Nanobody replacements against a RimJ/RimL acetyltransferase

The target is a RimJ/RimL family protein N-acetyltransferase from Bacilli: MEIKTDRCTVRRFEKEDLDDFIQYRNDENWMQFQGFKGLTKQMYAKELLSEPSFLKGVQLAIINNTTNRLIGDIYLKRENYTFWIGYTISPFHAKQGYAYEVLVAIIAWLKQKGCIRINAGVSPENLASINLLKKLKFTFLSSDDGEHIYILDL

The starting nanobody, numbered sequentially along its chain: EVQLVESGGGLVQPGGSLTLSCAASGFTFDDFILAWYRQAPGKKRELVAGIDVDDDTDYADSVKGRFTISRDNAKNSVYLQMNSLRAEDTAVYYCAAITRDWYSSGGGPSYWGQGTLVTVSS

Backbone model:
């Protein structure tokens, strides 16, 4: 699987991506709203480099086409004809439109694969993520255990 | 209600041993990465030991060979056996269940305990 945008390539994680990943993933302030954090390189390697499965959930690397360096990651988990998504852009590359650019491409790719709805869970305090989801035309669906669920029907 | 509860902390002399326990209620550990973290006064929280769903383990360099993490999914519990304790091991110890499920930038839920104090002093 490989998805290209103007500036980025979304692909499977590779061993050389791990040091860049750990740098931002273990930043407690940046990752305050994320659950998958605070692990060792070996534990991340096992989770990120294993055989991908959309049913179990898969983490994909966002690679900058110019530097060939990791700038963030995308999470995808399939449930029947729907998907759950998650995303993170490294603080060193934040606020440059990368998340929007990549998510537009991911949404188009999922639609082409027969996905009928994309779900995203977000803390109501994570205003930056909520604003991005709204820009991507997601709408609020429900609240579940203090998390807000946004959806995009395709 | 979802909870993680640590127990087994206390005062111990250098060279001594303690076993910390962490029990879950309201959810099961089966699909979580389990870990122990510690935080000494005035310092940042650091990972001590982790165990994944396949029981593969990893440790901070400062505790390798002295600490052992284990899990018992039937009892919904994770343990930290601490041997050859040193003054530098003094900290509040937290267990955590780290989710593999990520949803948007929020990710799926991860759970943390309230902590148990370990003091290593003469």
């Amino acid at each position: 699987m490989e998805i290209k945008t103007d500036r980025c390539t979304v692909r499977r994680f590779e061993k050389e991506d791990l040091d860049d990943f750990i740098q931002y993933r273990n930043d407690e302030n940046w990752m305050q709203f994320q659950g998958f954090k605070g692990l060792t390189k070996q534990m991340y390697a096992k989770e990120l480099l294993s055989e991908p499965s959309f049913l179990k959930g898969v983490q994909l690397a966002i690679i900058n086409n110019t530097t060939n360096r990791l700038i963030g990651d995308i999470y995808l988990k399939r449930e029947n004809y729907t998907f759950w998504i998650g995303y993170t852009i490294s603080p060193f590359h934040a606020k440059q439109g990368y998340a929007y650019e990549v998510l537009v491409a991911i949404i188009a790719w999922l639609k082409q694969k027969g996905c009928i709805r994309i779900n995203a869970g977000v803390s109501p305090e994570n205003l930056a993520s909520i604003n991005l989801l709204k820009k991507l035309k997601f709408t609020f669906l429900s609240s579940d255990d203090g998390e807000h669920i946004y959806i995009l029907d395709l | 209600e979802v909870q993680l509860v640590e127990s087994g902390g206390g005062l111990v002399q250098p060279g001594g041993s303690l076993t910390l326990s962490c029990a879950a209620s309201g959810f099961t550990f089966d699909d979580f990465i389990l870990a122990w973290y510690r935080q000494a006064p005035g310092k940042k929280r650091e990972l001590v030991a982790g165990i994944d769903v396949d029981d593969d383990t990893d440790y901070a360099d400062s505790v390798k060979g002295r600490f052992t993490i284990s899990r018992d999914n039937a009892k919904n519990s994770v343990y930290l056996q601490m041997n050859s304790l040193r003054a530098e091991d003094t900290a509040v110890y937290y267990c955590a269940a780290i989710t593999r499920d990520w949803y948007s930038s929020g990710g799926g839920p991860s759970y943390w305990g309230q902590g148990t104090l370990v003091t290593v002093s003469s």

All structures here are computed, so read every effect on binding as a prediction rather than a measurement.

1. The first round tries T99I+S104I in the binder's CDR3, where T99 rests on target G35 and S104 has no lasting partner. The variant is predicted to bind about as well as the start, which remains the baseline. I104 packs against target Y87, V122 and L133 and forms a backbone hydrogen bond with G121, but I99 only grazes the target and binder I98 loses target L39. Gains and losses may cancel.

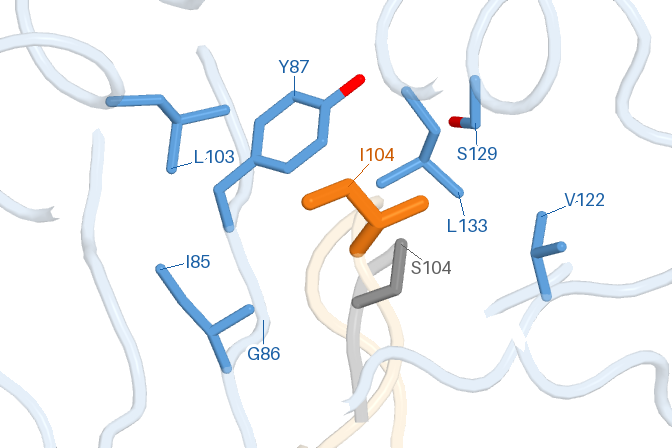
S104I near target Y87, V122 and L133, with the old side chain gray, the new one orange and target residues blue. Throughout, dashed lines are the polar contacts of just the one model drawn; the text follows the consensus of the predictions, so the two can differ.

2. G50K puts lysine in place of a CDR2 glycine that lightly touches target M43. This design is predicted to bind far worse and is set aside. No reliable bound arrangement emerges, so the cause is uncertain, but a long, charged side chain may not fit here.

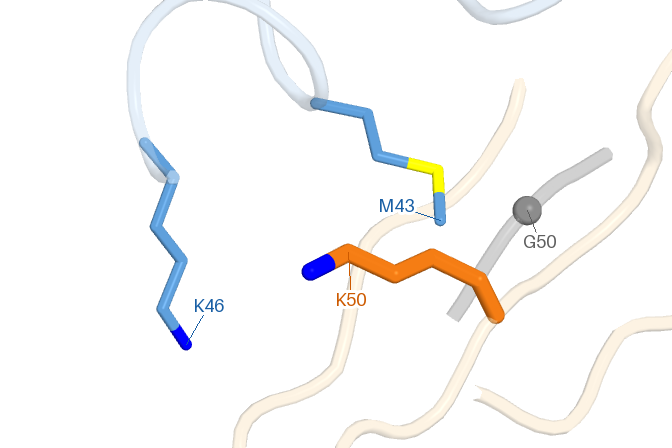
G50K with target M43 and K46.

3. D58E+W102Y changes two loops. In CDR2, D58 hydrogen-bonds to target T40 and lies against T40, Q42 and M43; in CDR3, W102 contacts target F21, R25, F36, Q59 and Y75. Predicted binding is essentially unchanged, and the baseline stays. E58 keeps the packing without the hydrogen bond, and Y102 retains only target Y75. The contacts do not explain why these losses cost so little.

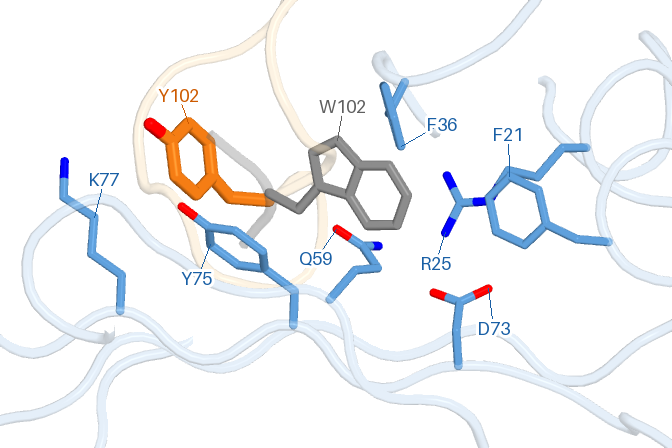
W102Y among target F21, R25, F36, Q59 and Y75.

4. R100N replaces a CDR3 arginine that leans on target E47 and forms a salt bridge with it. The result is predicted to bind far worse and is dropped. It cannot be placed on the target with confidence. Short, neutral asparagine probably lacks both the reach and the charge to hold the glutamate.

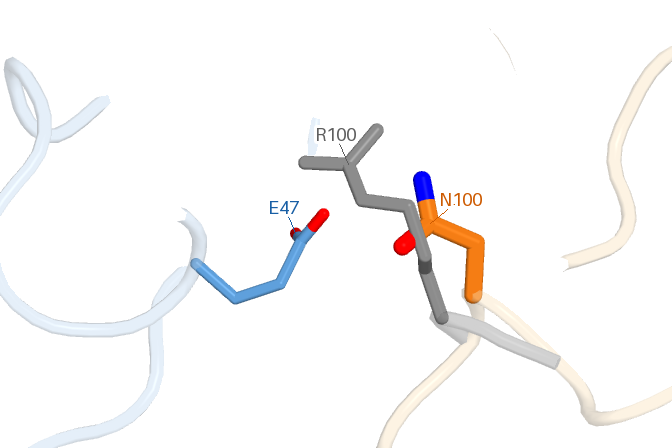
R100N with target E47.

5. In Y103P+S105H, the outgoing CDR3 tyrosine sits against target W84 and G121, while the serine has no stable contact. The pair is predicted to bind better and becomes the baseline. P103 meets target Y75, binder D101 gains packing against target K77, and H105 finds no steady partner. Proline restricts the backbone and may favor a useful loop shape, though neither replacement is tested alone.

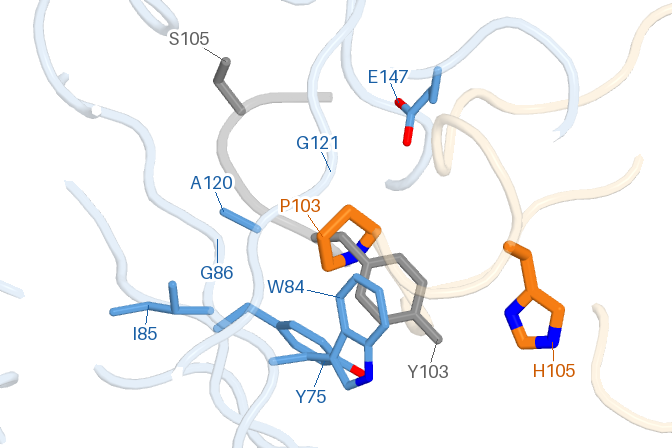
Y103P+S105H near target Y75, W84, G121 and E147.

6. W102Y+S104P alters both neighbors of the new proline. W102 now only brushes target Y75, G121 and E147, and S104 remains unengaged. Binding is predicted to stay about level, so neither replacement is kept. Y102 hydrogen-bonds to target Q34 and packs against Q34, Y75 and G86, while P104 skims target W84. Binder P103 loses target Y75, perhaps offsetting the gains.

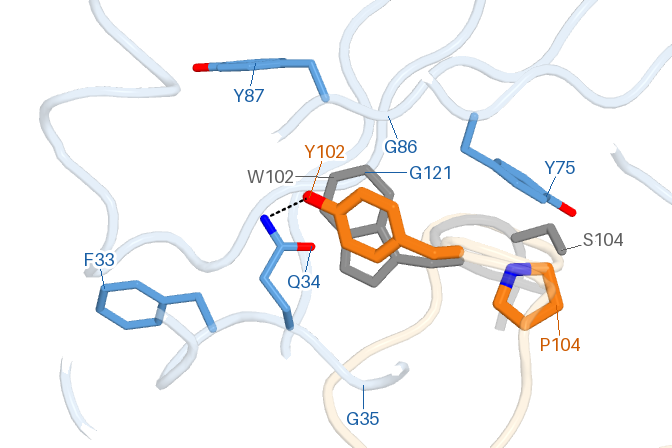
W102Y+S104P near target Q34, Y75 and G86.

7. D54K+P103E reverses a CDR2 charge that pairs with target K46 and removes the proline resting on target Y75. The variant is predicted to bind worse, and the baseline holds. E103 forms a salt bridge with target R25, but K54 has no steady partner, and binder D52 and D101 lose packing against target K46 and K77, respectively. Charge repulsion or a looser CDR3 could be responsible.

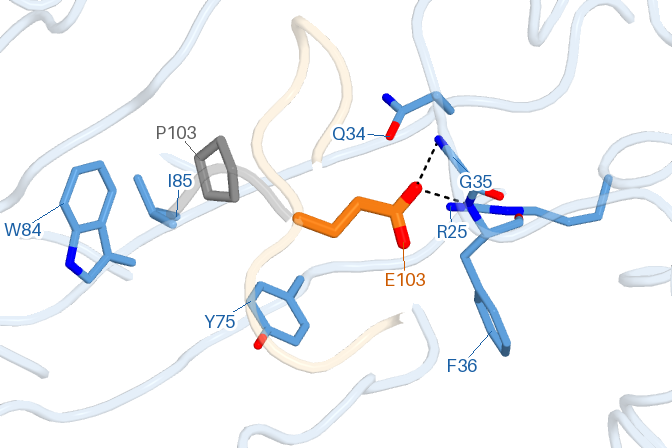
P103E with target R25, F36, Y75 and W84.

8. I98Y enlarges a residue at the base of CDR3 that lies against target F36. Predicted binding is far worse, so isoleucine stays. There is no dependable model of the complex to inspect, but a bulky ring with a polar hydroxyl may suit this hydrophobic spot poorly.

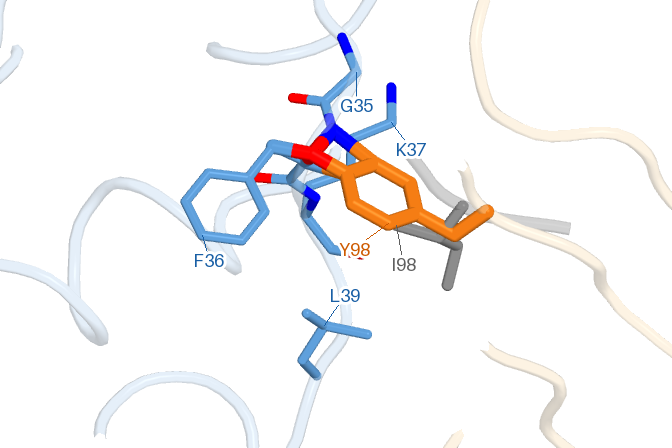
I98Y beside target G35, F36, K37 and L39.

9. P109R replaces a CDR3 proline that has no consistent target contact. This single change is predicted to bind better and joins the baseline. R109 makes only glancing contact with target G35, F36 and D145, and binder P103 loses its packing against target Y75. These contacts hardly explain the gain; attraction to the acidic D145 or a freer backbone may contribute.

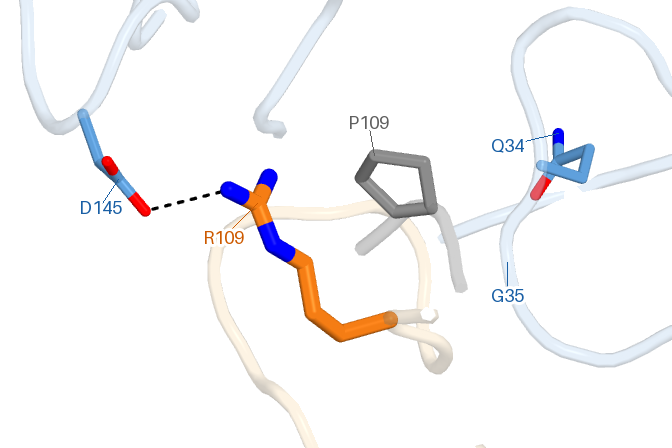
P109R near target Q34, G35 and D145.

10. G50Y+H105G adds a ring where glycine grazes target M43 and removes a histidine that now packs against and hydrogen-bonds to target E147. The pair is predicted to bind far worse and is discarded. Y50 presses on target M43, while G105 only skims the surface. Binder I33 loses target L39, and binder D58 loses its hydrogen bond to target T40 and its packing against Q42. Tyrosine may wedge these neighbors away, although losing histidine could also matter.

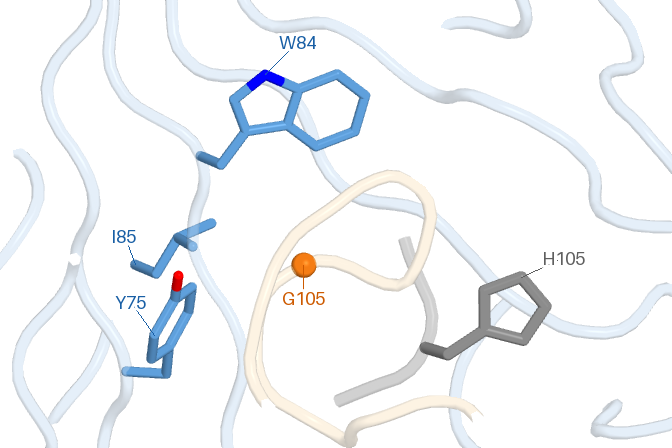
H105G near target Y75, W84 and I85, with the old binder laid onto the new pose.

11. G106A+G107M gives side chains to two CDR3 glycines. G106 lightly touches target Q34, Y75, I85, G86 and G121, and G107 brushes target F36 and Y75. With binding predicted to be worse, both glycines stay. A106 remains loosely engaged, while M107 reaches target V122 and makes a backbone hydrogen bond with G35. Binder R100 gains a hydrogen bond to target E47's backbone, but binder P103 loses target W84. The added bulk may displace the loop.

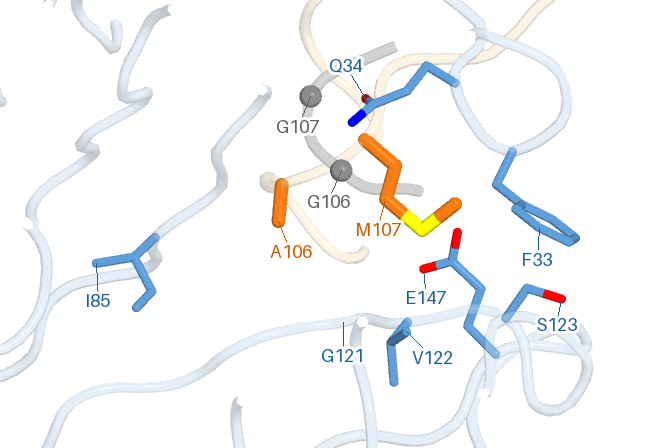
G106A+G107M near target Q34, G121 and V122, with the old binder overlaid on the new pose.

12. G107Y+G108S replaces glycines in faint contact with target F36 and Y75, and with G35 and F36, respectively. This design is predicted to bind worse and is not kept. Y107 lies against target G121 and E147, and S108 hydrogen-bonds to the backbone of target G35. Added contacts do not account for a decline, which suggests that the loop benefits from glycine's flexibility.

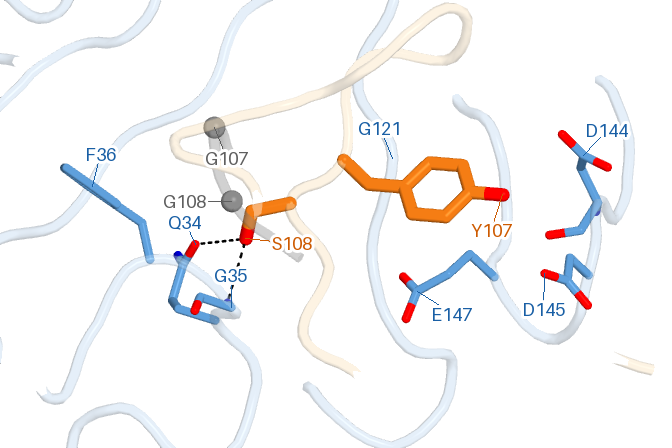
G107Y+G108S near target G35, G121 and E147, with the old binder superimposed on the new pose.

13. I33A+D101Y edits CDR1 and CDR3. I33 packs against target L39 and E47, while D101 hydrogen-bonds to target Y75 and forms a salt bridge with K77. The prediction is far worse binding, leaving the baseline in place. A33 merely grazes target L39 and M43, and Y101 trades the aspartate's partners for target K56. Lost hydrophobic packing and the broken charge pair are both plausible causes.

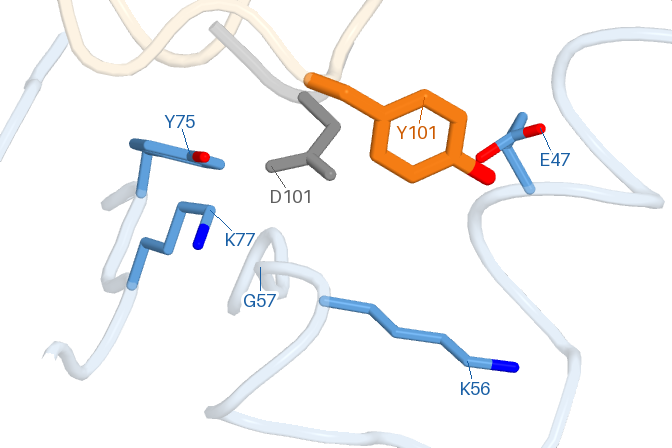
D101Y with target K56, Y75 and K77.

14. D54E+G107I lengthens the acid paired with target K46 and fills out the glycine that brushes target F36 and Y75. The combination is predicted to bind worse and is dropped. E54 preserves the salt bridge and I107 meets target E147, but binder P103 again loses target W84. The pattern hints that bulk at 107 disturbs CDR3, though no round isolates it.

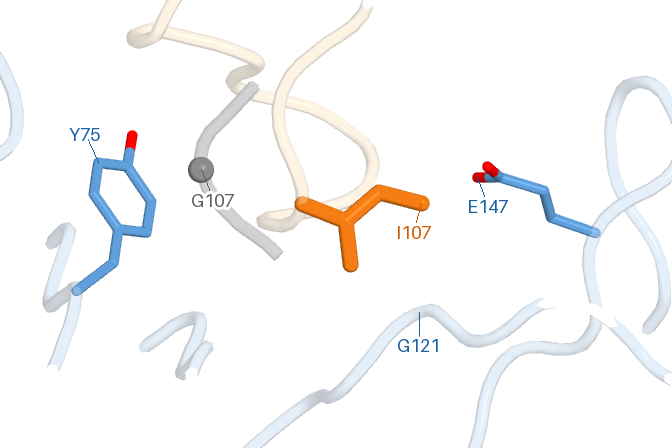
G107I near target Y75, G121 and E147.

15. I98L+G106A reshapes the side chain against target F36 and adds a methyl group to the glycine skimming target Y75, G86 and nearby residues. Predicted binding is worse, so the baseline stands. L98 only grazes target G35, K37 and L39, and A106 gains no firm contact. Isoleucine's particular branching may matter, as may glycine's freedom.

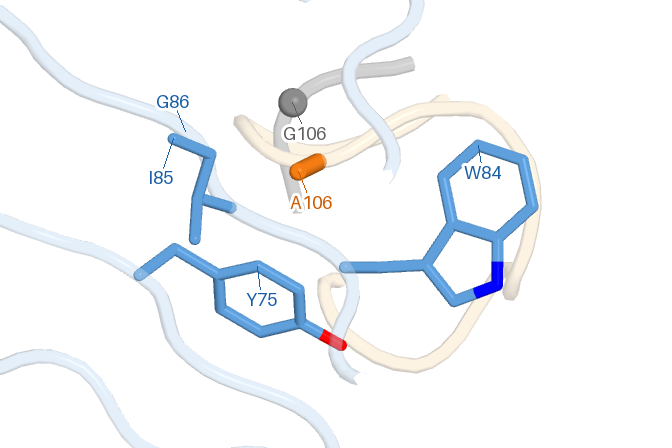
G106A beside target Y75, W84, I85 and G86.

16. G50Y+G106L enlarges two glycines with light contacts, one at target M43 and the other around target Y75 and G86. The variant is predicted to bind far worse and is set aside. Y50 packs against target L39 and M43 and hydrogen-bonds to E47, while L106 meets target D145. The binder shifts and picks up other contacts, but its I33 loses target L39, its D54 the salt bridge to target K46, and its D58 the hydrogen bond to target T40. Crowding probably forces the move.

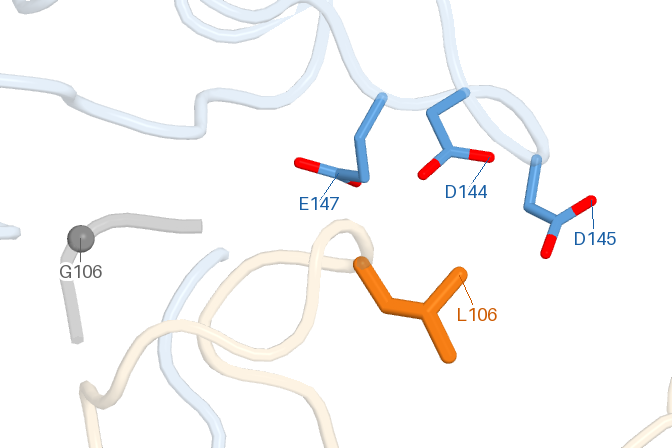
G106L near target D144, D145 and E147, with the old binder laid onto the new pose.

17. V53K+D54A changes adjacent CDR2 residues: V53 has no lasting contact, and D54 forms a salt bridge with target K46. The pair is predicted to bind far better and becomes the baseline. K53 forms a salt bridge with target E47, while A54 only brushes target K46. Binder I98 and H105 gain packing against target L39 and D145, respectively. A less acidic CDR2 probably suits target E47, but the two contributions cannot be separated.

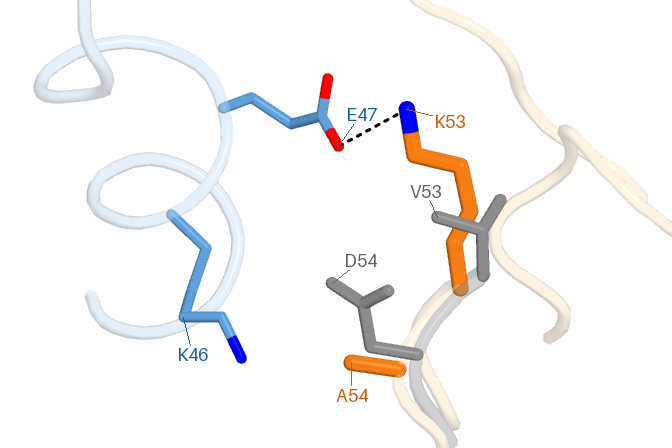
V53K+D54A with target K46 and E47.

18. D58S+S110Q replaces the aspartate that hydrogen-bonds to target T40 and packs against T40 and Q42, along with a CDR3 serine resting on target G35. This design is predicted to bind worse and is not adopted. Q110 hydrogen-bonds to the backbone of target F36 and K37, but S58 scarcely reaches the target. Binder L47, T57 and P103 lose contacts with target T40, Q42 and K77, respectively. Since glutamate at 58 is tolerated in round 3, serine may lack the necessary size or charge.

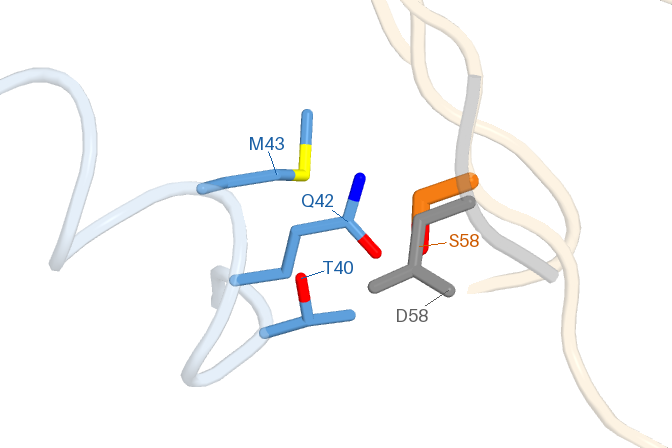
D58S beside target T40, Q42 and M43.

The best design overall comes from round 17, carries V53K+D54A+Y103P+S105H+P109R, and is predicted to bind far better than the start: EVQLVESGGGLVQPGGSLTLSCAASGFTFDDFILAWYRQAPGKKRELVAGIDKADDTDYADSVKGRFTISRDNAKNSVYLQMNSLRAEDTAVYYCAAITRDWPSHGGGRSYWGQGTLVTVSS

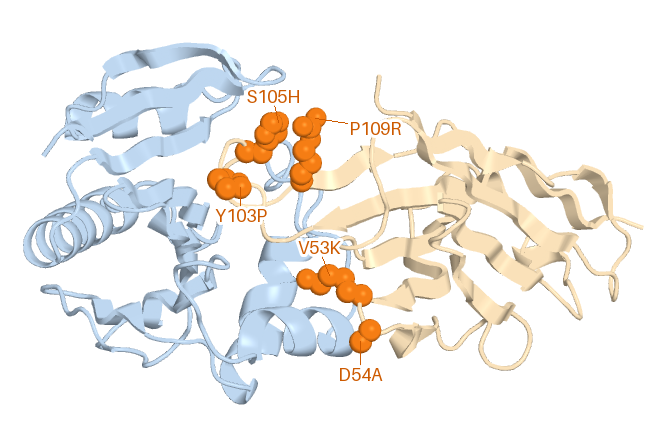
The final complex, with the target pale blue, the binder pale orange and side chains that differ from the start as orange spheres.

The predictions favor a binder that complements both charges on the target helix bearing K46 and E47. In the confidently modeled final interface, binder D52 and D56 pair with the lysine, and binder K53 and R100 with the glutamate. R100 has the most direct support, since replacing it alone is very costly. Nearby, the models favor isoleucines at binder 33 and 98 to cover target F36, L39 and M43, and an acid at binder 58 against target T40 and Q42. Framework Y37, R45 and L47 also contact the target but are untested.

In CDR3, the favored combination has D101 engaging target Y75 and K77, P103 against target Y75, K77 and W84, and H105 and R109 facing the target's acidic patch around D145 and E147. Binder positions 102 and 104 appear more tolerant.

The predictions argue against large side chains at binder 50, tyrosine at 98, and filling in the glycines at 106 to 108, although that stretch is tested only through paired replacements. New contacts often fail to improve predicted binding when established ones are lost along the way.